# A helical minibinder for a Bacillus DUF3775 protein

The target, a DUF3775 domain-containing protein from Bacillus: MTITIYSLLDDKLPLIKNVIMISEEREKSTQDYKEKEVELYRLLGRIEFEDLKTIQTIMYIGRELNGDVYNSALDSFMSMRNSLGDNPNNKDDDAYFIATKRPLHKYLKNGLVRLGFWNSNKISKTE

The starting binder, 85 residues long: DDEDDEDDEFFAQDDEDEAEDFLIGGKQPSPRLIRRQRRRLPRLFRRLNRLRGRPNTPIANFPRLKTVMAIKLIRRFLAALAAAQ

Modelled complex:
Amino acid sequence: MTITIYSLLDDKLPLIKNVIMISEEREKSTQDYKEKEVELYRLLGRIEFEDLKTIQTIMYIGRELNGDVYNSALDSFMSMRNSLGDNPNNKDDDAYFIATKRPLHKYLKNGLVRLGFWNSNKISKTE
Amino acid sequence: DDEDDEDDEFFAQDDEDEAEDFLIGGKQPSPRLIRRQRRRLPRLFRRLNRLRGRPNTPIANFPRLKTVMAIKLIRRFLAALAAAQ
């Protein structure tokens, strides 16, 4: 058991925080919502496939679609990640559905909290 | 107006979430969702046709993409529903 949820996600936290910030600013926008949505879609289309799947996994955990109770955050993450499949041909479709999810920032924050990141408002490590 | 317009995106989000609840989470879709998705599909094809003749700007292209992606999701939902029977 040398892999932990922290060792899996640590190098991706800056990206996840950036996506949270962009999607939160989009939801606050009244005049440039559509432009910010397009920019988020383009960002998600440019990142590495596994980074996109990581964000997708966290989002669905934040939507509480990981129906089983698991002993660890790592088990919860891996179960959801495995259910989402590995077809890179779907990457642009996945990026679209993540980018247009309302409210994406709340789902990502909740997903991080459920995975043990105790203060999602500060996007800080959790115990 | 056409009645398949602007607010369709807001309520469609809830329906698309329930469709994903089935596709990803395995949650049984309601009969009401199934009926709404089947009725929405021809409206989306009409919307897609209306968007064909619009100016090709970056902002104008995203509504067409949204329509295409909604059609894709409904088709995935209906195919998975048929396979589960």

## The site

Binder helix 1 brings the acidic D17, E20 and D21 to a basic patch formed by target R63 and K101, and sets I24 against target Y60, L65, M80 and L84. Binder helix 3 lays F62, L65, M69 and L73 along a surface containing target V38, Y41, Y96 and F97, while its K66 and K72 pair with target E37 and D93.

All structures and outcomes here are computed, not measured. Each variant is built on and compared with the baseline, the best design so far. Swaps always refer to the binder.

## Across both contact helices

With F10Y+D17N+P58V, predicted affinity increases, and this variant becomes the baseline. Y10 reaches target R102, where F10 had no steady contact. N17 gives up the salt bridges to target R63 and K101 but hydrogen-bonds to both, and V58 grazes target V38 as well as R42. No single swap can take the credit.

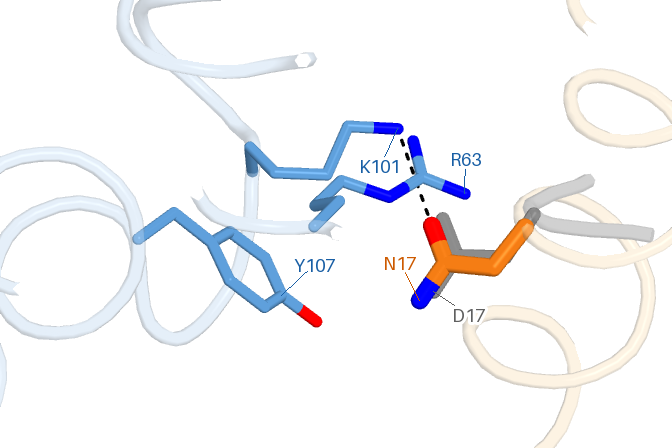
D17N beside target R63, K101 and Y107, with the old side chain gray, the new one orange and target residues blue. Here and below, any dashes link polar atoms that lie close in one sampled model; the discussion ignores those that don't recur across predictions.

Predicted affinity decreases sharply for N17D+I24L+F62L+K66M, and the pose shifts. D17 regains its salt bridges, but L24 loses target L65, and L62 keeps only target V38 from the ring's broad footprint. M66 packs nearby without lysine's pairing to target E37. Thinner packing on both helices may be the cause.

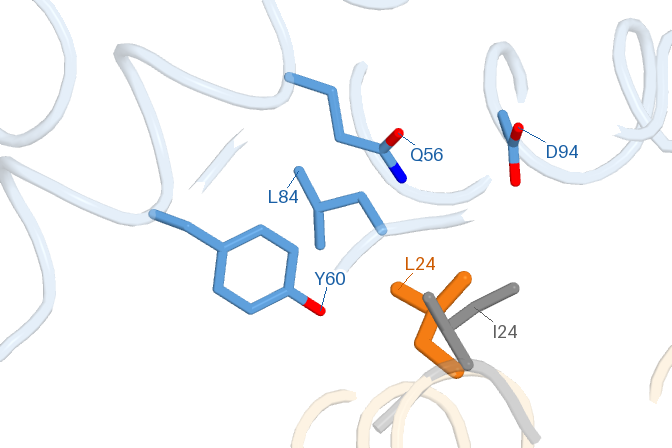
I24L near target Y60 and L84, with the old binder laid onto the new pose.

D7E+D15N+P63I+T67V increases predicted affinity and is carried forward. Of the new residues, only I63 meets the target, brushing K34, so direct contacts explain little. Replacing a proline may steady helix 3, though that swap is not isolated.

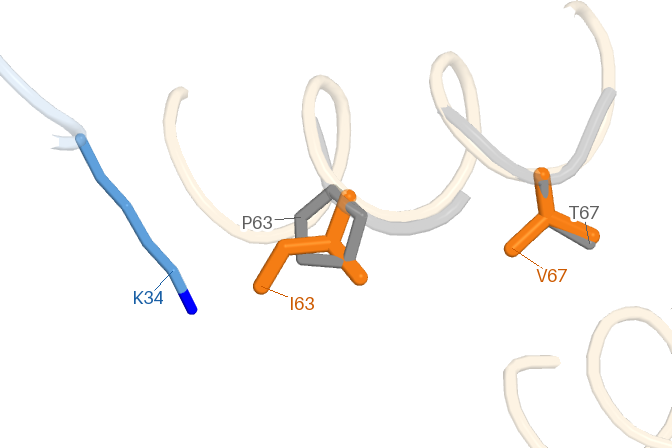
P63I and T67V, shown with target K34.

N17D+I59Y+F62W+M69R brings a large decrease in predicted affinity. W62 keeps the phenylalanine's partners, and R69 adds salt bridges to target D92 and D93. However, Y59 only skims target K34, where isoleucine packed against K34 and E35, and D17 stops packing on target R63. Placing a charge among the aromatics at position 69 could also cost more than its salt bridges return.

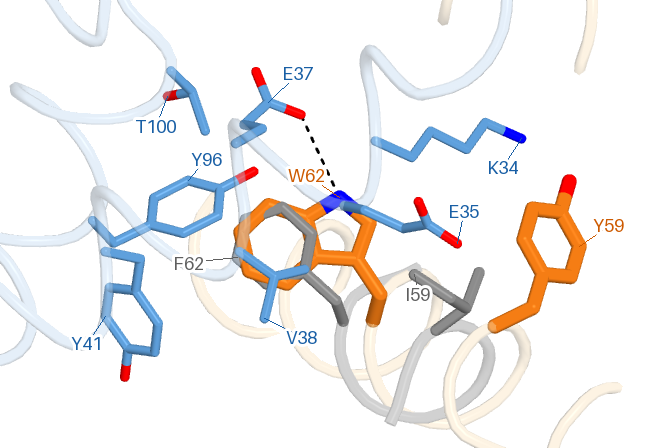
F62W and I59Y with target K34, E35, E37, V38, Y41, Y96 and T100.

For E20R+I24T+G25D+K66Q, predicted affinity decreases steeply, and no reliable pose emerges. The new contacts are therefore unknown. R20 plausibly repels target R63 and K101, the glutamate's former partners, while T24 offers less to a hydrophobic patch and Q66 lacks the charge that paired with target E37.

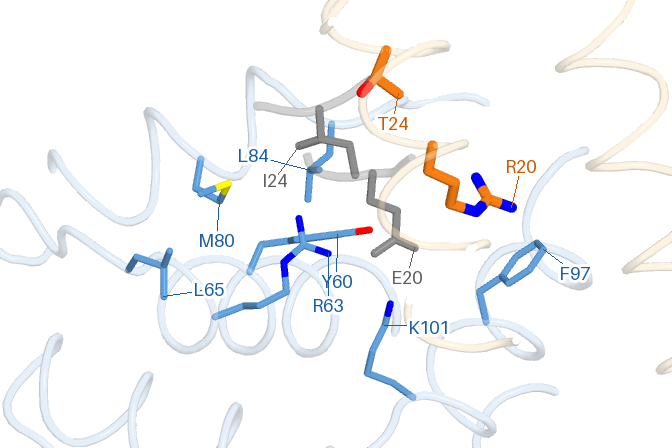
E20R and I24T with target Y60, R63, L65, M80, L84, F97 and K101.

## The rim, around target F97 and R42

E16T leaves predicted affinity about the same, so E16 stays. Threonine packs on target F97, which glutamate only grazed, but binder N17 loses its hydrogen bonds to target R63. The gain and loss may cancel.

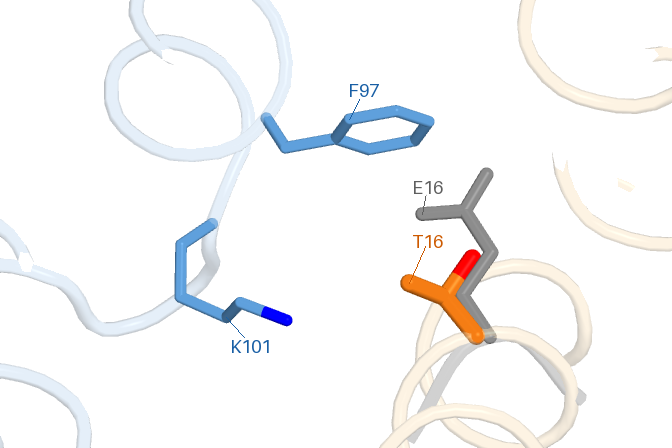
E16T beside target F97 and K101.

A large decrease in predicted affinity follows V58K+I59D+K66V. Neither K58 nor D59 holds a steady contact, which removes their packing on the target helix running from K34 to R42. V66 loses the salt bridge to target E37 and hardly reaches Y96. Helix 3 appears to lose its grip at several points.

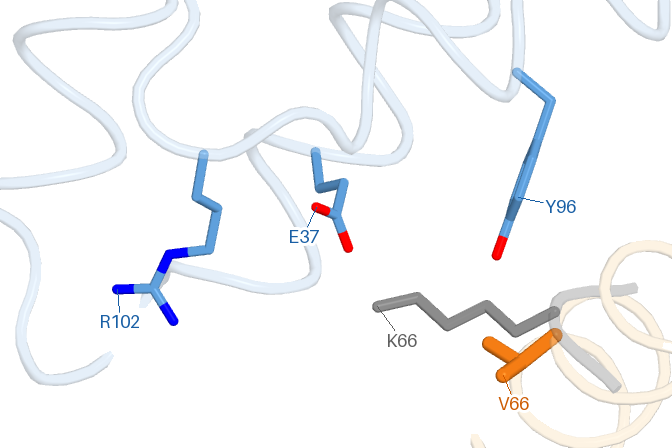
K66V with target E37, Y96 and R102.

With V58D alone, predicted affinity is essentially unchanged, and V58 is retained. Aspartate trades packing on target V38 for a salt bridge to R42. This position seems to accept either a small hydrophobic group or a charge complementary to the arginine.

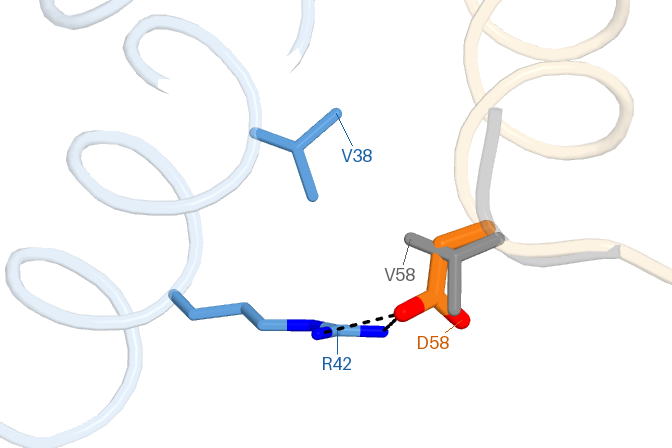
V58D beside target V38 and R42.

## Helix 1 along the basic patch

Q13L+E16R+E20D decreases predicted affinity. L13 packs on target R102 but cannot make glutamine's hydrogen bond to the T100 backbone. R16 hydrogen-bonds to target T100 and the F97 backbone, yet brings positive charge close to K101. The shorter D20 keeps its salt bridges but loses the hydrogen bond to target Y60. Lost polar contacts and repulsion probably outweigh the additions.

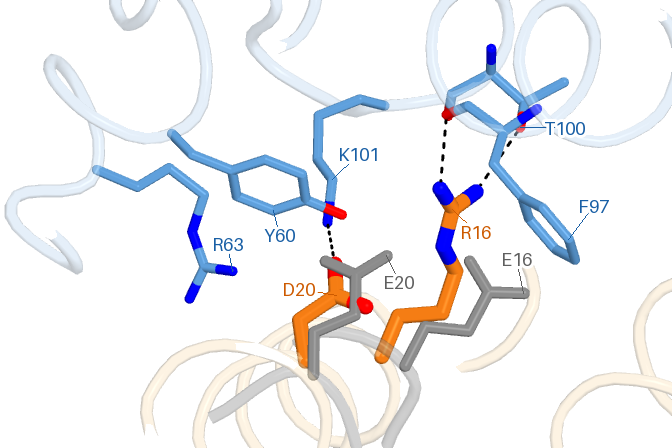
E20D and E16R with target Y60, R63, F97, T100 and K101.

Predicted affinity also decreases with Q13K+D21N+L65I. K13 gives up the backbone hydrogen bond to target T100 and sits near the like-charged R102. N21 reduces a salt bridge with target R63 to a hydrogen bond, while I65 keeps leucine's partners, target Y41 and Y96. A less acidic helix 1 likely suits this basic surface less well.

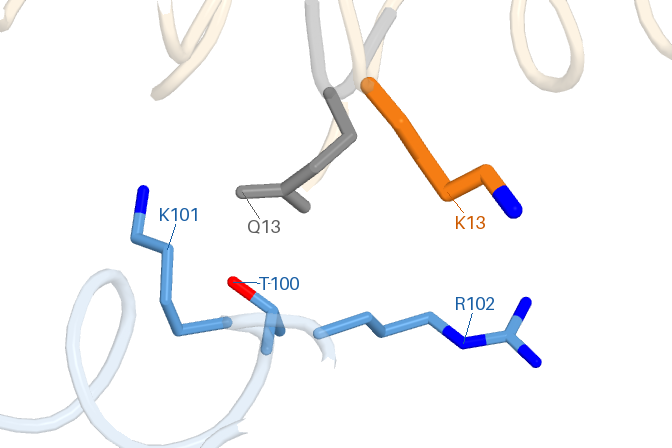
Q13K beside target T100, K101 and R102.

Q13T+D21G+I24M+L73A decreases predicted affinity by a wide margin. T13 only brushes target R102, G21 has no side chain to pair with R63, and A73 falls short of F97. M24 retains target Y60 but loses L65 and L84, suggesting that a flexible chain fits this patch less well than branched isoleucine.

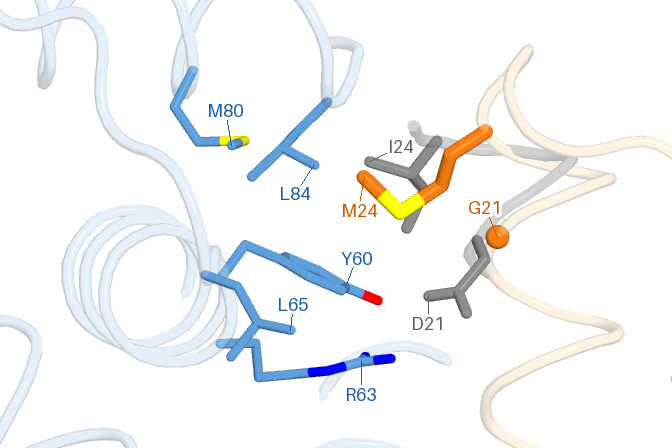
I24M and D21G with target Y60, R63, L65, M80 and L84.

## The hydrophobic face and its margins

Under E16R+I24T+F62L+M69Q, predicted affinity decreases greatly, and the binder cannot be placed with confidence. The swaps shrink or make polar the side chains that covered target Y60, Y41, Y96 and F97, and add a positive charge near K101. Weakening both helices together is a plausible explanation.

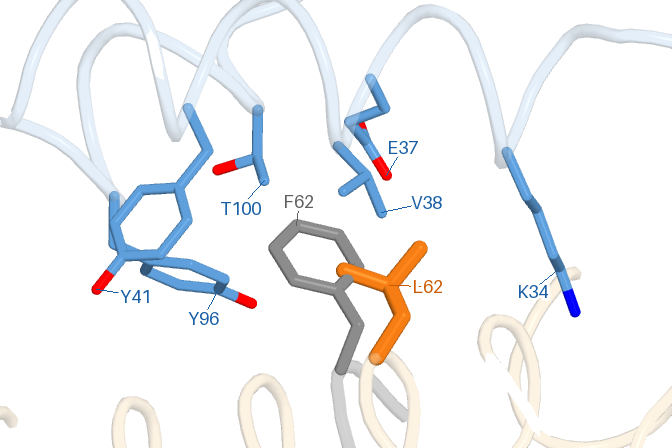
F62L with target K34, E37, V38, Y41, Y96 and T100.

A19I increases predicted affinity and joins the baseline. Neither alanine nor isoleucine makes steady contact with the target, so the effect is presumably indirect, perhaps through the binder's own packing. Binder Q13 gains a hydrogen bond to the backbone of target R102, while N17 loses one to R63.

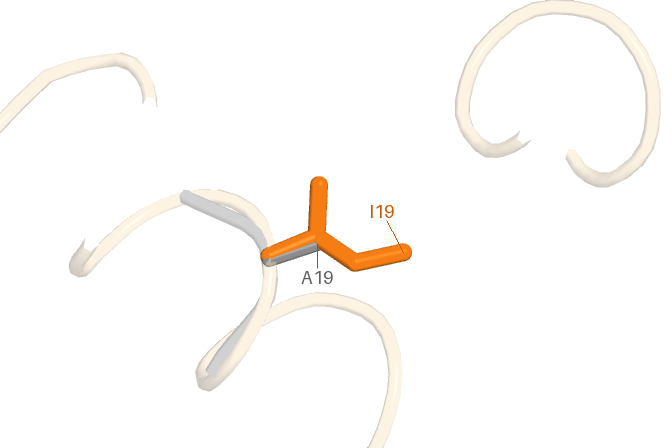
A19I, with no target residue close enough to be drawn.

On its own, F62L decreases predicted affinity. Phenylalanine spans target E37, V38, Y41, Y96 and T100, whereas leucine reaches only V38. This isolated swap suggests that the ring's breadth matters and that hydrophobicity alone is not enough.

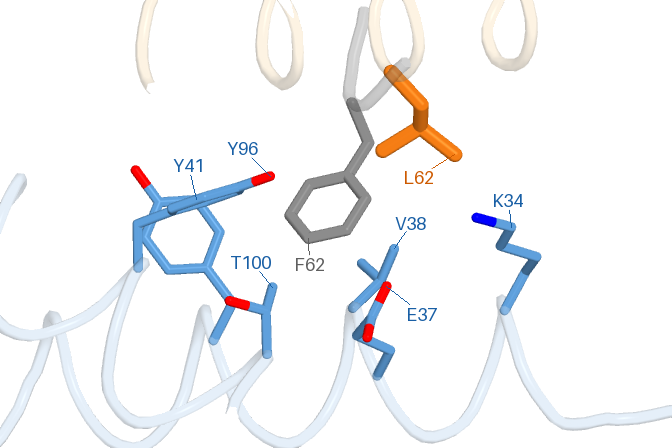
The single swap F62L among target K34, E37, V38, Y41, Y96 and T100.

E16L+E20D+I59K+K66E produces a marked decrease in predicted affinity. L16 loses both packing on target F97 and the salt bridge to K101 that E16 makes in this baseline. K59 loses its hold on target K34 and E35. E66 pairs with target K34 but now lies close to the like-charged E37. D20 keeps its partners, so the other swaps are likelier causes.

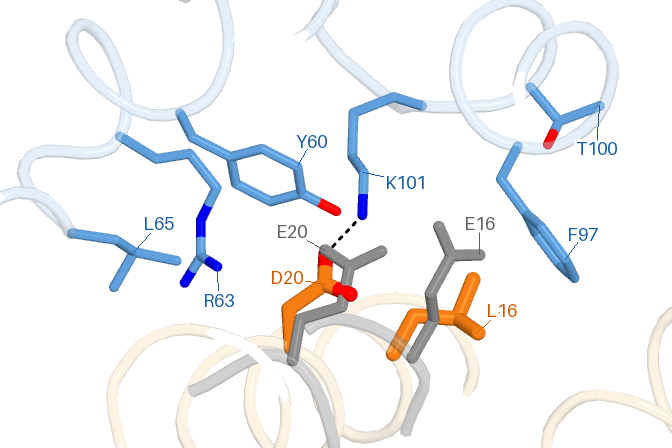
E20D and E16L with target Y60, R63, L65, F97, T100 and K101.

I63V makes no appreciable difference to predicted affinity, and I63 remains. Both side chains just touch target K34, so the extra carbon appears to contribute little.

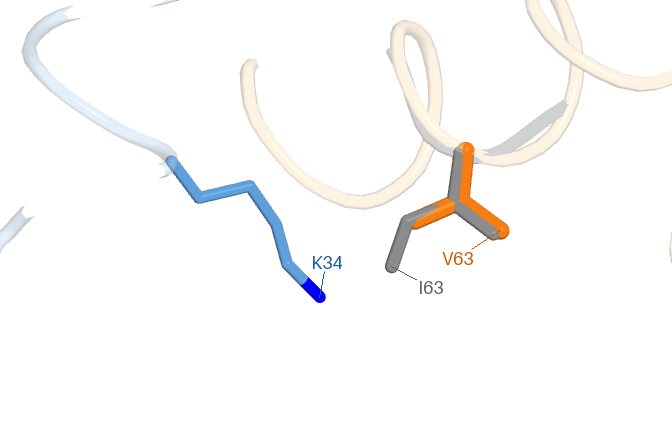
I63V beside target K34.

## The interface as a whole

The best design carries D7E+F10Y+D15N+D17N+A19I+P58V+P63I+T67V. Its predicted affinity is far higher than at the start, and its interface is modelled with confidence.

Its sequence: DDEDDEEDEYFAQDNENEIEDFLIGGKQPSPRLIRRQRRRLPRLFRRLNRLRGRPNTVIANFIRLKVVMAIKLIRRFLAALAAAQ

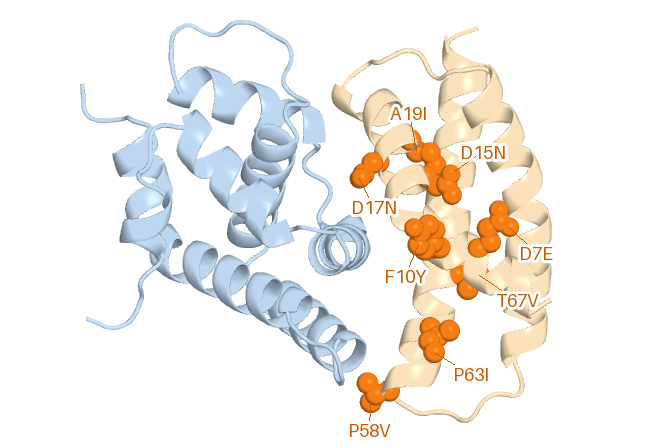
The final complex, with the target pale blue, the binder pale orange and side chains that differ from the start as orange spheres.

On helix 3, the predictions favor an aromatic ring at binder position 62, between target V38, Y41 and Y96. Hydrophobic I59, L65, M69 and L73 extend that face, and K66 and K72 supply positive charge for target E37 and D93. Position 58 tolerates valine or aspartate, and position 63 isoleucine or valine.

On helix 1, they favor acidic E20 and D21 against the target's R63 and K101 patch, neutral N17 beside them, and Q13 hydrogen-bonding to the backbone of target T100 and R102. I24 covers target Y60, L65, M80 and L84, and isoleucine is preferred to alanine at position 19, away from the contact surface.

The predictions disfavor leucine at position 62, positive charge at 13, 16 or 20, and replacement of I24, I59 or K66. Only the first is shown by a single swap. The others come from combined swaps and are less certain.